Scientist: A tryptophan sits among the helices at this site on a Bradyrhizobium DUF6680 family protein. The target is: MEGFREKNARRLTIFRTLMATRATNQSPAHVEALNAAPIDFYKDKQVMDAWEEYFMHLTSEPGNNPTWGPRRVDLFVKLLALIGAKVGYDFNVAQMNRIYFPNGRSRHR

The starting 77-residue minibinder is: MEDKEEFAKAMVKLAKLGIKFLKRVQETGTNTPFAKLNGYSILKAFRENYEEAKDSEEFVRLFKELEELYEELKKSN

The two are predicted to dock like this:
């Protein structure tokens, strides 16, 4: 269970699933990947702090708050960027916001 | 053992957040499909990793509390 390759594979799966379900944040896949993150990232304080912020916001009531949606996206992108960095992706927050592309796409710049 | 203790602290945090969420659902009546899904998902993660966290008395107590809250959520269907 504690094999380095097995842990990295689970981490990559979490990243890819969260990215693929960014528009369906209350779907089974999104929720399961979100709640799996503490299992595989518990030693990473930056990831865990971002995860907690996103979890708290996602589970809150939107009400009539016009910033609930934009803040959810901001917190999600932050979490995704931090998880991505741990699994070998070099995207920063600005790149994640501007570009929604599958991993491994060649740059055009 | 140090990794095990740190893991249990993370599981305690997830449990506290899950409990806070389910209590709010119960108090406000917002028992949506998302609420059931989130509760189920957290409990599944805890069951699959119980052996790694069970030495933490706090985790064991919170896990039981979360199970009880989730069962009440299911009954209010």
């Amino acid at each position: 269970m504690e094999g380095f390759r097995e842990k990295n594979a689970r981490r990559l799966t979490i990243f890819r699933t969260l990215m693929a379900t960014r528009a369906t944040n209350q779907s089974p896949a999104h929720v399961e990947a979100l709640n799996a993150a503490p299992i595989d990232f518990y030693k990473d304080k930056q990831v865990m702090d971002a995860w907690e912020e996103y979890f708290m916001h996602l589970t809150s009531e939107p009400g009539n708050n016009p910033t609930w949606g934009p803040r959810r996206v901001d917190l999600f992108v932050k979490l995704l960027a931090l998880i991505g960095a741990k699994v070998g992706y070099d995207f920063n927050v600005a790149q994640m916001n501007r570009i929604y592309f599958p991993n491994g796409r060649s740059r055009h710049r | 053992m140090e990794d095990k203790e740190e893991f249990a602290k993370a599981m305690v945090k997830l449990a506290k957040l899950g409990i806070k969420f389910l209590k709010r659902v119960q108090e406000t009546g917002t028992n949506t499909p998302f609420a059931k899904l989130n509760g189920y998902s957290i409990l599944k993660a805890f069951r699959e990793n119980y052996e790694e966290a069970k030495d933490s008395e706090e985790f064991v107590r919170l896990f039981k509390e979360l199970e009880e809250l989730y069962e009440e959520l299911k009954k209010s269907n």

Colleague: Its first two helices lie against that site. Every structure and outcome here comes from prediction, with no measured affinities behind it.

Scientist: What does F7→I/L17→Q/S41→N do to the binder's affinity?

Colleague: Lowers it sharply, by prediction. Originally, binder F7 touches target I39 and Y42, L17 covers target W51, F55 and M56, and S41 hydrogen-bonds to target N35. Polar glutamine may suit that hydrophobic patch poorly, but the mutant cannot be placed reliably.

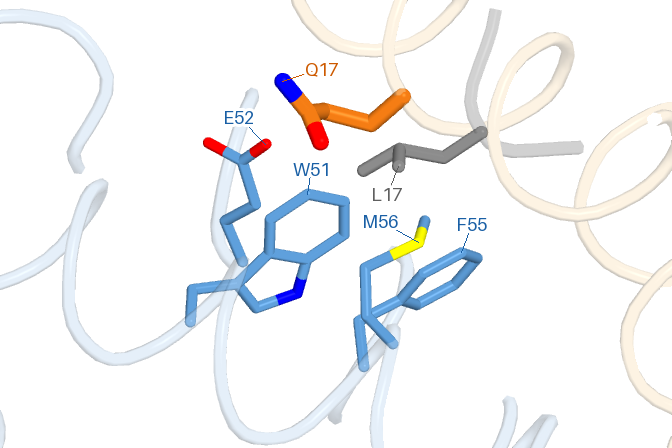
Binder L17→Q near target W51, E52, F55 and M56, with the old side chain gray, the new orange and target residues blue. In every panel, a dashed line is a polar contact in that particular model; only those that persist from model to model count as bonds in the text.

Scientist: So if I introduce D3→K/L17→W, does binding go down?

Colleague: Yes, predicted binding drops steeply. Reversing the charge at binder position 3 removes a salt bridge to target K43. The bulky tryptophan gains a hydrogen bond to target E52 but leaves F55.

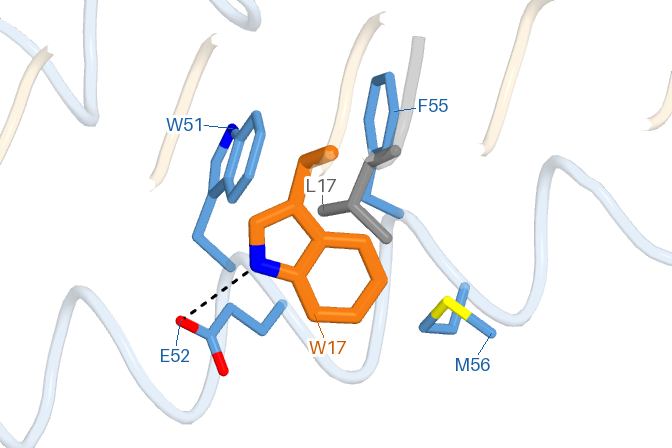
Binder L17→W near target W51, E52, F55 and M56.

Scientist: Does F34→I/L37→V/I42→V hurt binding?

Colleague: Yes, it is predicted to hurt badly. Three side chains on the second helix shrink. Position 34 loses target V31, L58 and T59, and position 37 loses target P28, suggesting that hydrophobic residues need reach here.

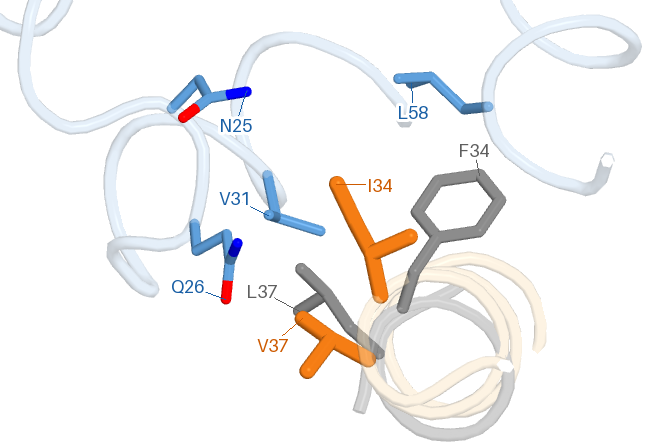
Binder F34→I/L37→V near target Q26, V31 and L58, with the old binder laid onto the new pose.

Scientist: Describe the change in predicted affinity from F7→L/T30→R.

Colleague: It rises, and this mutant becomes the current lead. Leucine preserves packing against target I39 and Y42. In the binder's loop, threonine only grazes target E61, whereas the longer, positive arginine forms a salt bridge. That plausibly helps, though neither substitution is isolated.

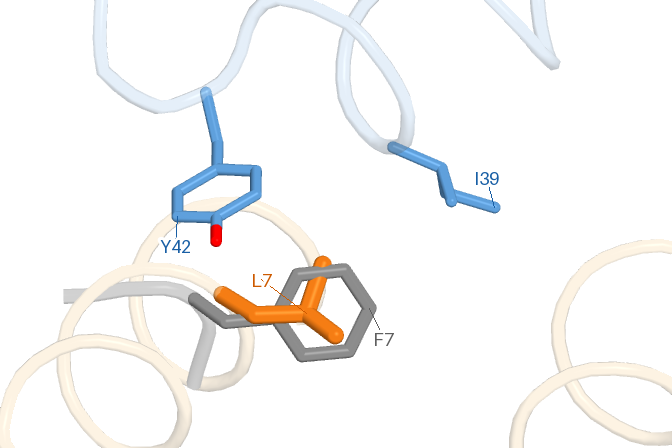
Binder F7→L near target I39 and Y42.

Scientist: I'm thinking about D3→Y/N49→W. Worth it?

Colleague: Probably not; binding is predicted to fall. Tryptophan keeps position 49 against target I39 and adds R10, but tyrosine forfeits the salt bridge to target K43, perhaps outweighing the extra packing.

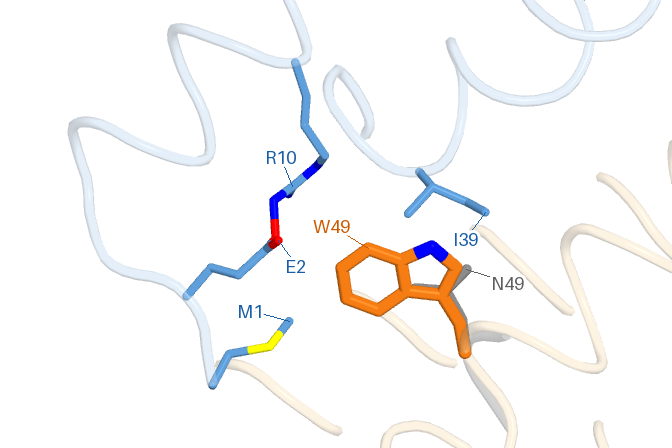
Binder N49→W near target R10 and I39.

Scientist: Is L14→F/L17→I deleterious to binding?

Colleague: No, it is predicted to be neutral, so the current lead stays. Both positions still touch target W51. Phenylalanine trades target F55 for N35 and P38, while isoleucine trades target M56 for E52. This patch apparently tolerates some hydrophobic reshuffling.

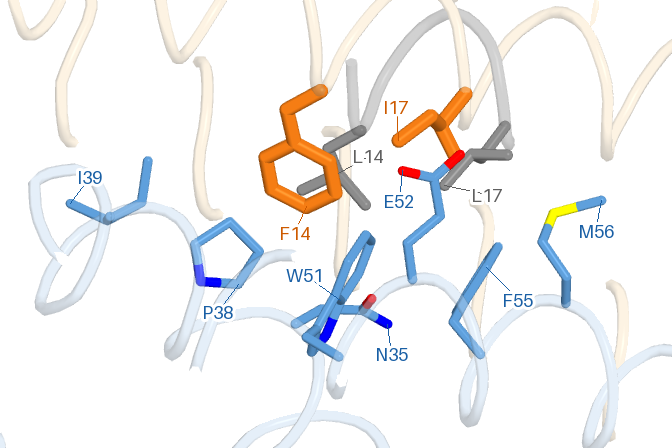
Binder L14→F/L17→I near target N35, P38, W51 and F55.

Scientist: What does F34→H/K44→R do to affinity?

Colleague: Lowers predicted affinity greatly. Arginine maintains lysine's salt bridge to target E32. The smaller, more polar histidine keeps only target Q26, losing V31, L58 and T59, which makes it the likelier cause.

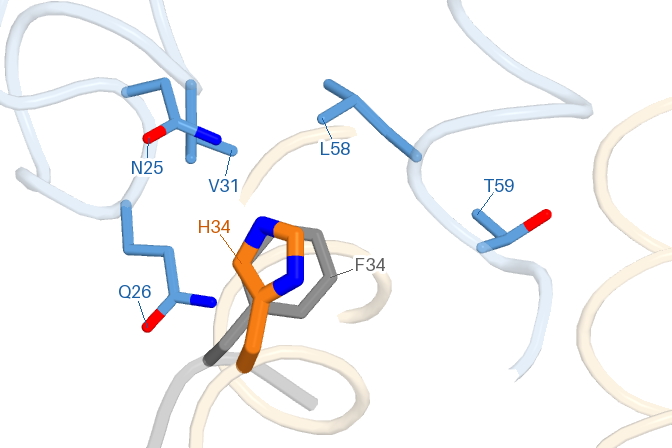
Binder F34→H near target Q26, V31, L58 and T59.

Scientist: If I introduce M11→L/R24→K, does binding go down?

Colleague: Yes, a large drop is expected. Position 11 merely brushes target I39 either way. Binder R24 hydrogen-bonds to the backbone of target T59, while lysine finds no stable partner, possibly because it lacks arginine's reach and branched donor group.

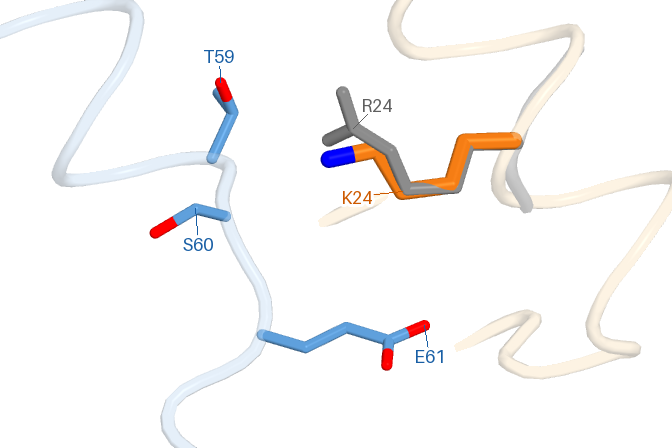
Binder R24→K near target T59, S60 and E61.

Scientist: Does F21→T/R30→E hurt binding?

Colleague: Yes, severely in the prediction. Threonine retains target T59 and adds M56, but glutamate replaces the salt bridge to target E61 with a neighboring negative charge. Repulsion probably contributes.

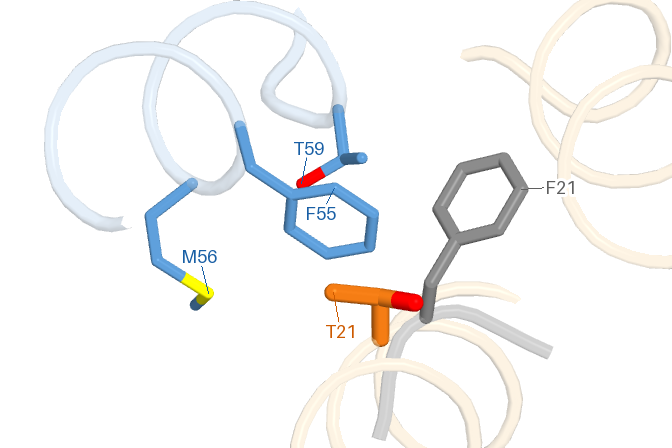
Binder F21→T near target F55, M56 and T59.

Scientist: How does predicted affinity change with E6→Q/K13→R/S41→D?

Colleague: It falls a long way. In the current lead, E6 touches target Y42, K13 forms a salt bridge with target E52, and S41 hydrogen-bonds to target N35. The mutant has no dependable pose, so its contacts cannot explain the loss.

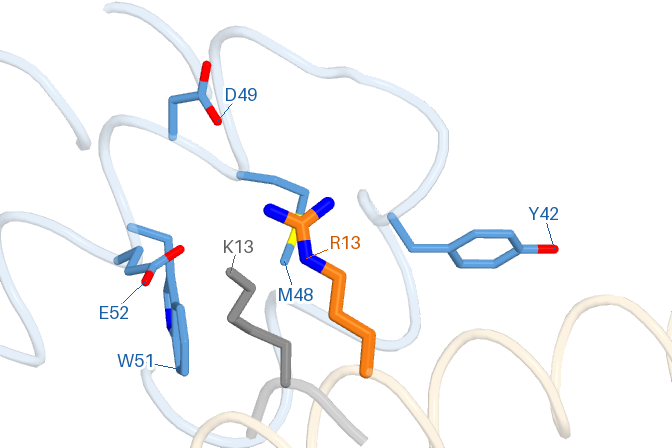
Binder K13→R near target M48, D49, W51 and E52.

Scientist: Would D3→G/R30→K/A45→W be worth it?

Colleague: Probably not; far weaker binding is predicted. The mutant alters the salt-bridge partners of target K43 and E61, and adds bulk where alanine skims target N35 and I39. Crowding is conceivable, but the pose is too uncertain to tell.

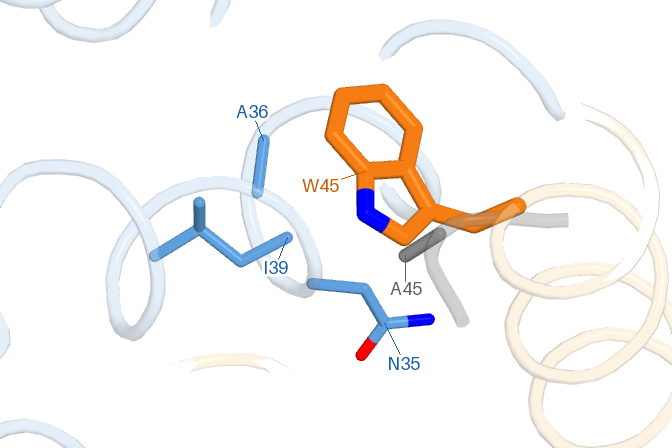
Binder A45→W near target N35, A36 and I39.

Scientist: Is L17→V/F34→N/I42→Q deleterious?

Colleague: Yes, strongly so as modelled. Valine trades target M56 for E52, asparagine retains only target Q26, and glutamine hydrogen-bonds to target N35 but leaves F55. The new bond seemingly cannot repay the lost hydrophobic packing.

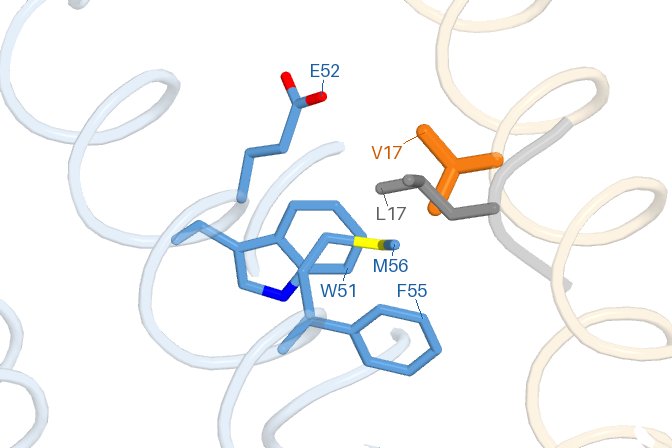
Binder L17→V near target W51, E52, F55 and M56.

Scientist: What does K13→R/F21→H/N38→M do to affinity?

Colleague: Raises predicted affinity, making this the current lead. Arginine leaves target W51 for M48 and pairs with D49 as well as E52. Histidine keeps the contact with target T59. Methionine gives up a hydrogen bond to target N35 but spans the hydrophobic V31 and F55. Charge pairing and packing may both help, though K13→R also appears in an earlier losing mutant and earns no separate credit.

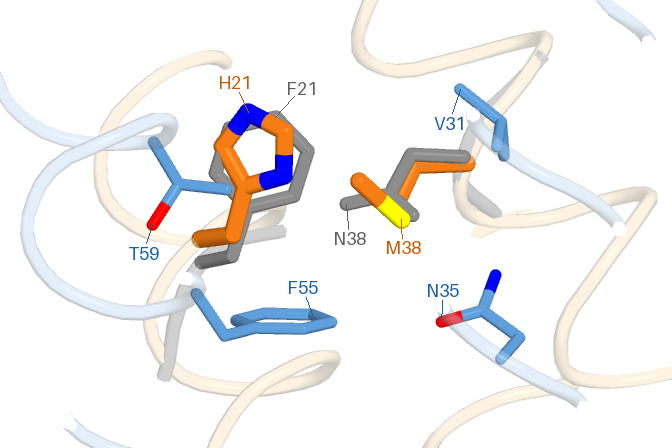
Binder F21→H/N38→M near target V31, N35, F55 and T59.

Scientist: So with L7→I/G18→E/L37→K, does binding go down?

Colleague: Yes, computed binding drops heavily. Isoleucine loses target I39. Lysine hydrogen-bonds to target Q26 but abandons S27 and P28. Glutamate, like glycine, hardly reaches target F55. Placing charges beside nonpolar surface may be costly.

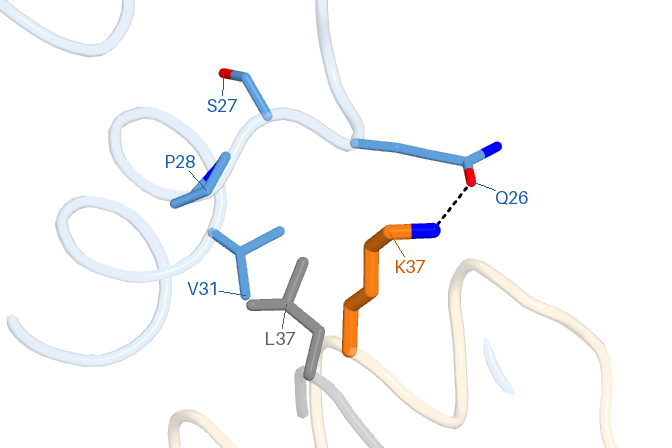
Binder L37→K near target Q26, S27, P28 and V31.

Scientist: Does M11→Y/H21→Y hurt binding?

Colleague: Yes, it hurts predicted binding. Position 11 shifts from target I39 to P38, while position 21 stays on target T59. Binder F34 loses that threonine, and binder N31 loses its hydrogen bond to target Q26, so the larger side chains may disturb the fit.

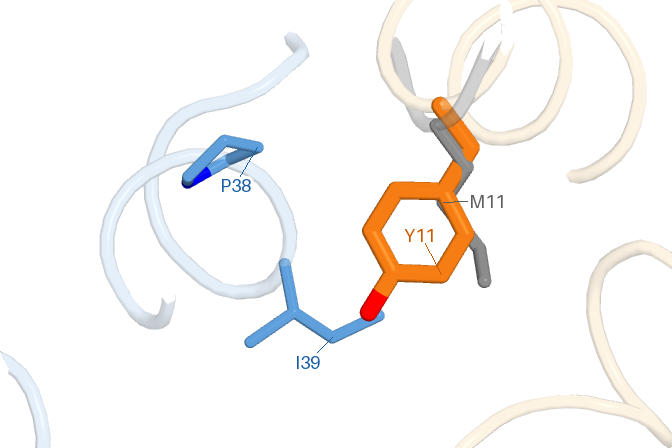
Binder M11→Y near target P38 and I39.

Scientist: Describe the change in predicted affinity from L14→Y/S41→K.

Colleague: It falls. Tyrosine gains hydrogen bonds to target N35 but loses F55, and lysine swaps serine's hydrogen bond to target N35 for a salt bridge to E32. Binder L7 and F34 also lose packing, which may offset the new polar contacts.

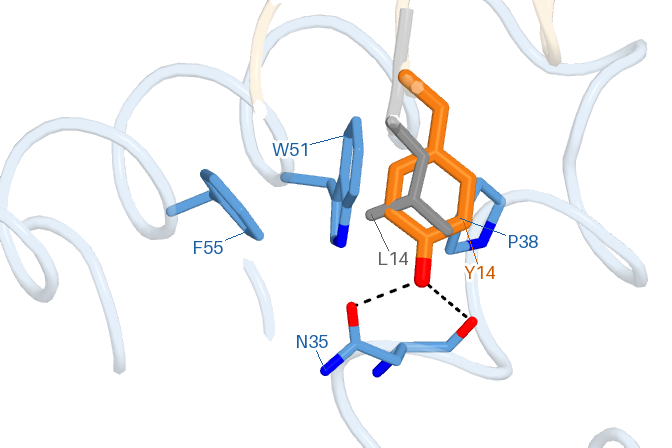
Binder L14→Y near target N35, P38, W51 and F55.

Scientist: Which design comes out best overall?

Colleague: The one carrying F7→L/T30→R and K13→R/F21→H/N38→M, predicted to bind far better than the start, with a confidently modelled interface: MEDKEELAKAMVRLAKLGIKHLKRVQETGRNTPFAKLMGYSILKAFRENYEEAKDSEEFVRLFKELEELYEELKKSN

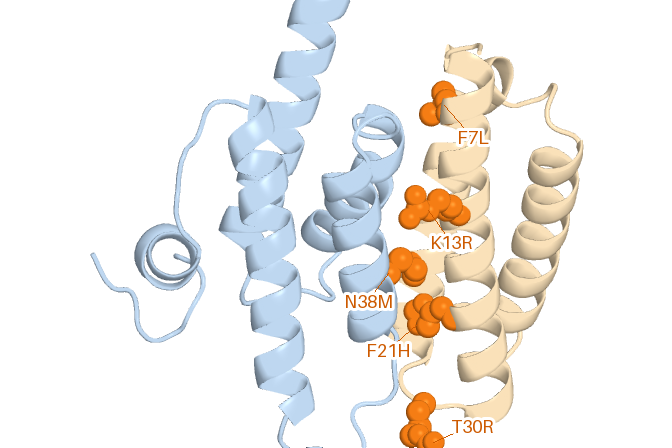
The final complex, with the target pale blue, the binder pale orange and side chains differing from the start as orange spheres.

Scientist: What does this target want from a binder?

Colleague: The substitutions come in groups, so single-position preferences are inferences. The predictions favor a hydrophobic center: binder positions 14 and 17 against target W51 and F55, leucine at 7 against target I39 and Y42, and binder F34, L37 and M38 around target V31.

Around that center they favor complementary charges, with binder D3 facing target K43, R13 facing target D49 and E52, R24 and R30 facing target E61, and K44 facing target E32. A small hydrogen-bonding serine at 41 appears to suit target N35.

They disfavor smaller or more polar replacements for binder F34, an acid beside target E61, losing the salt bridge to target K43, and adding charge or polarity at the expense of hydrophobic packing.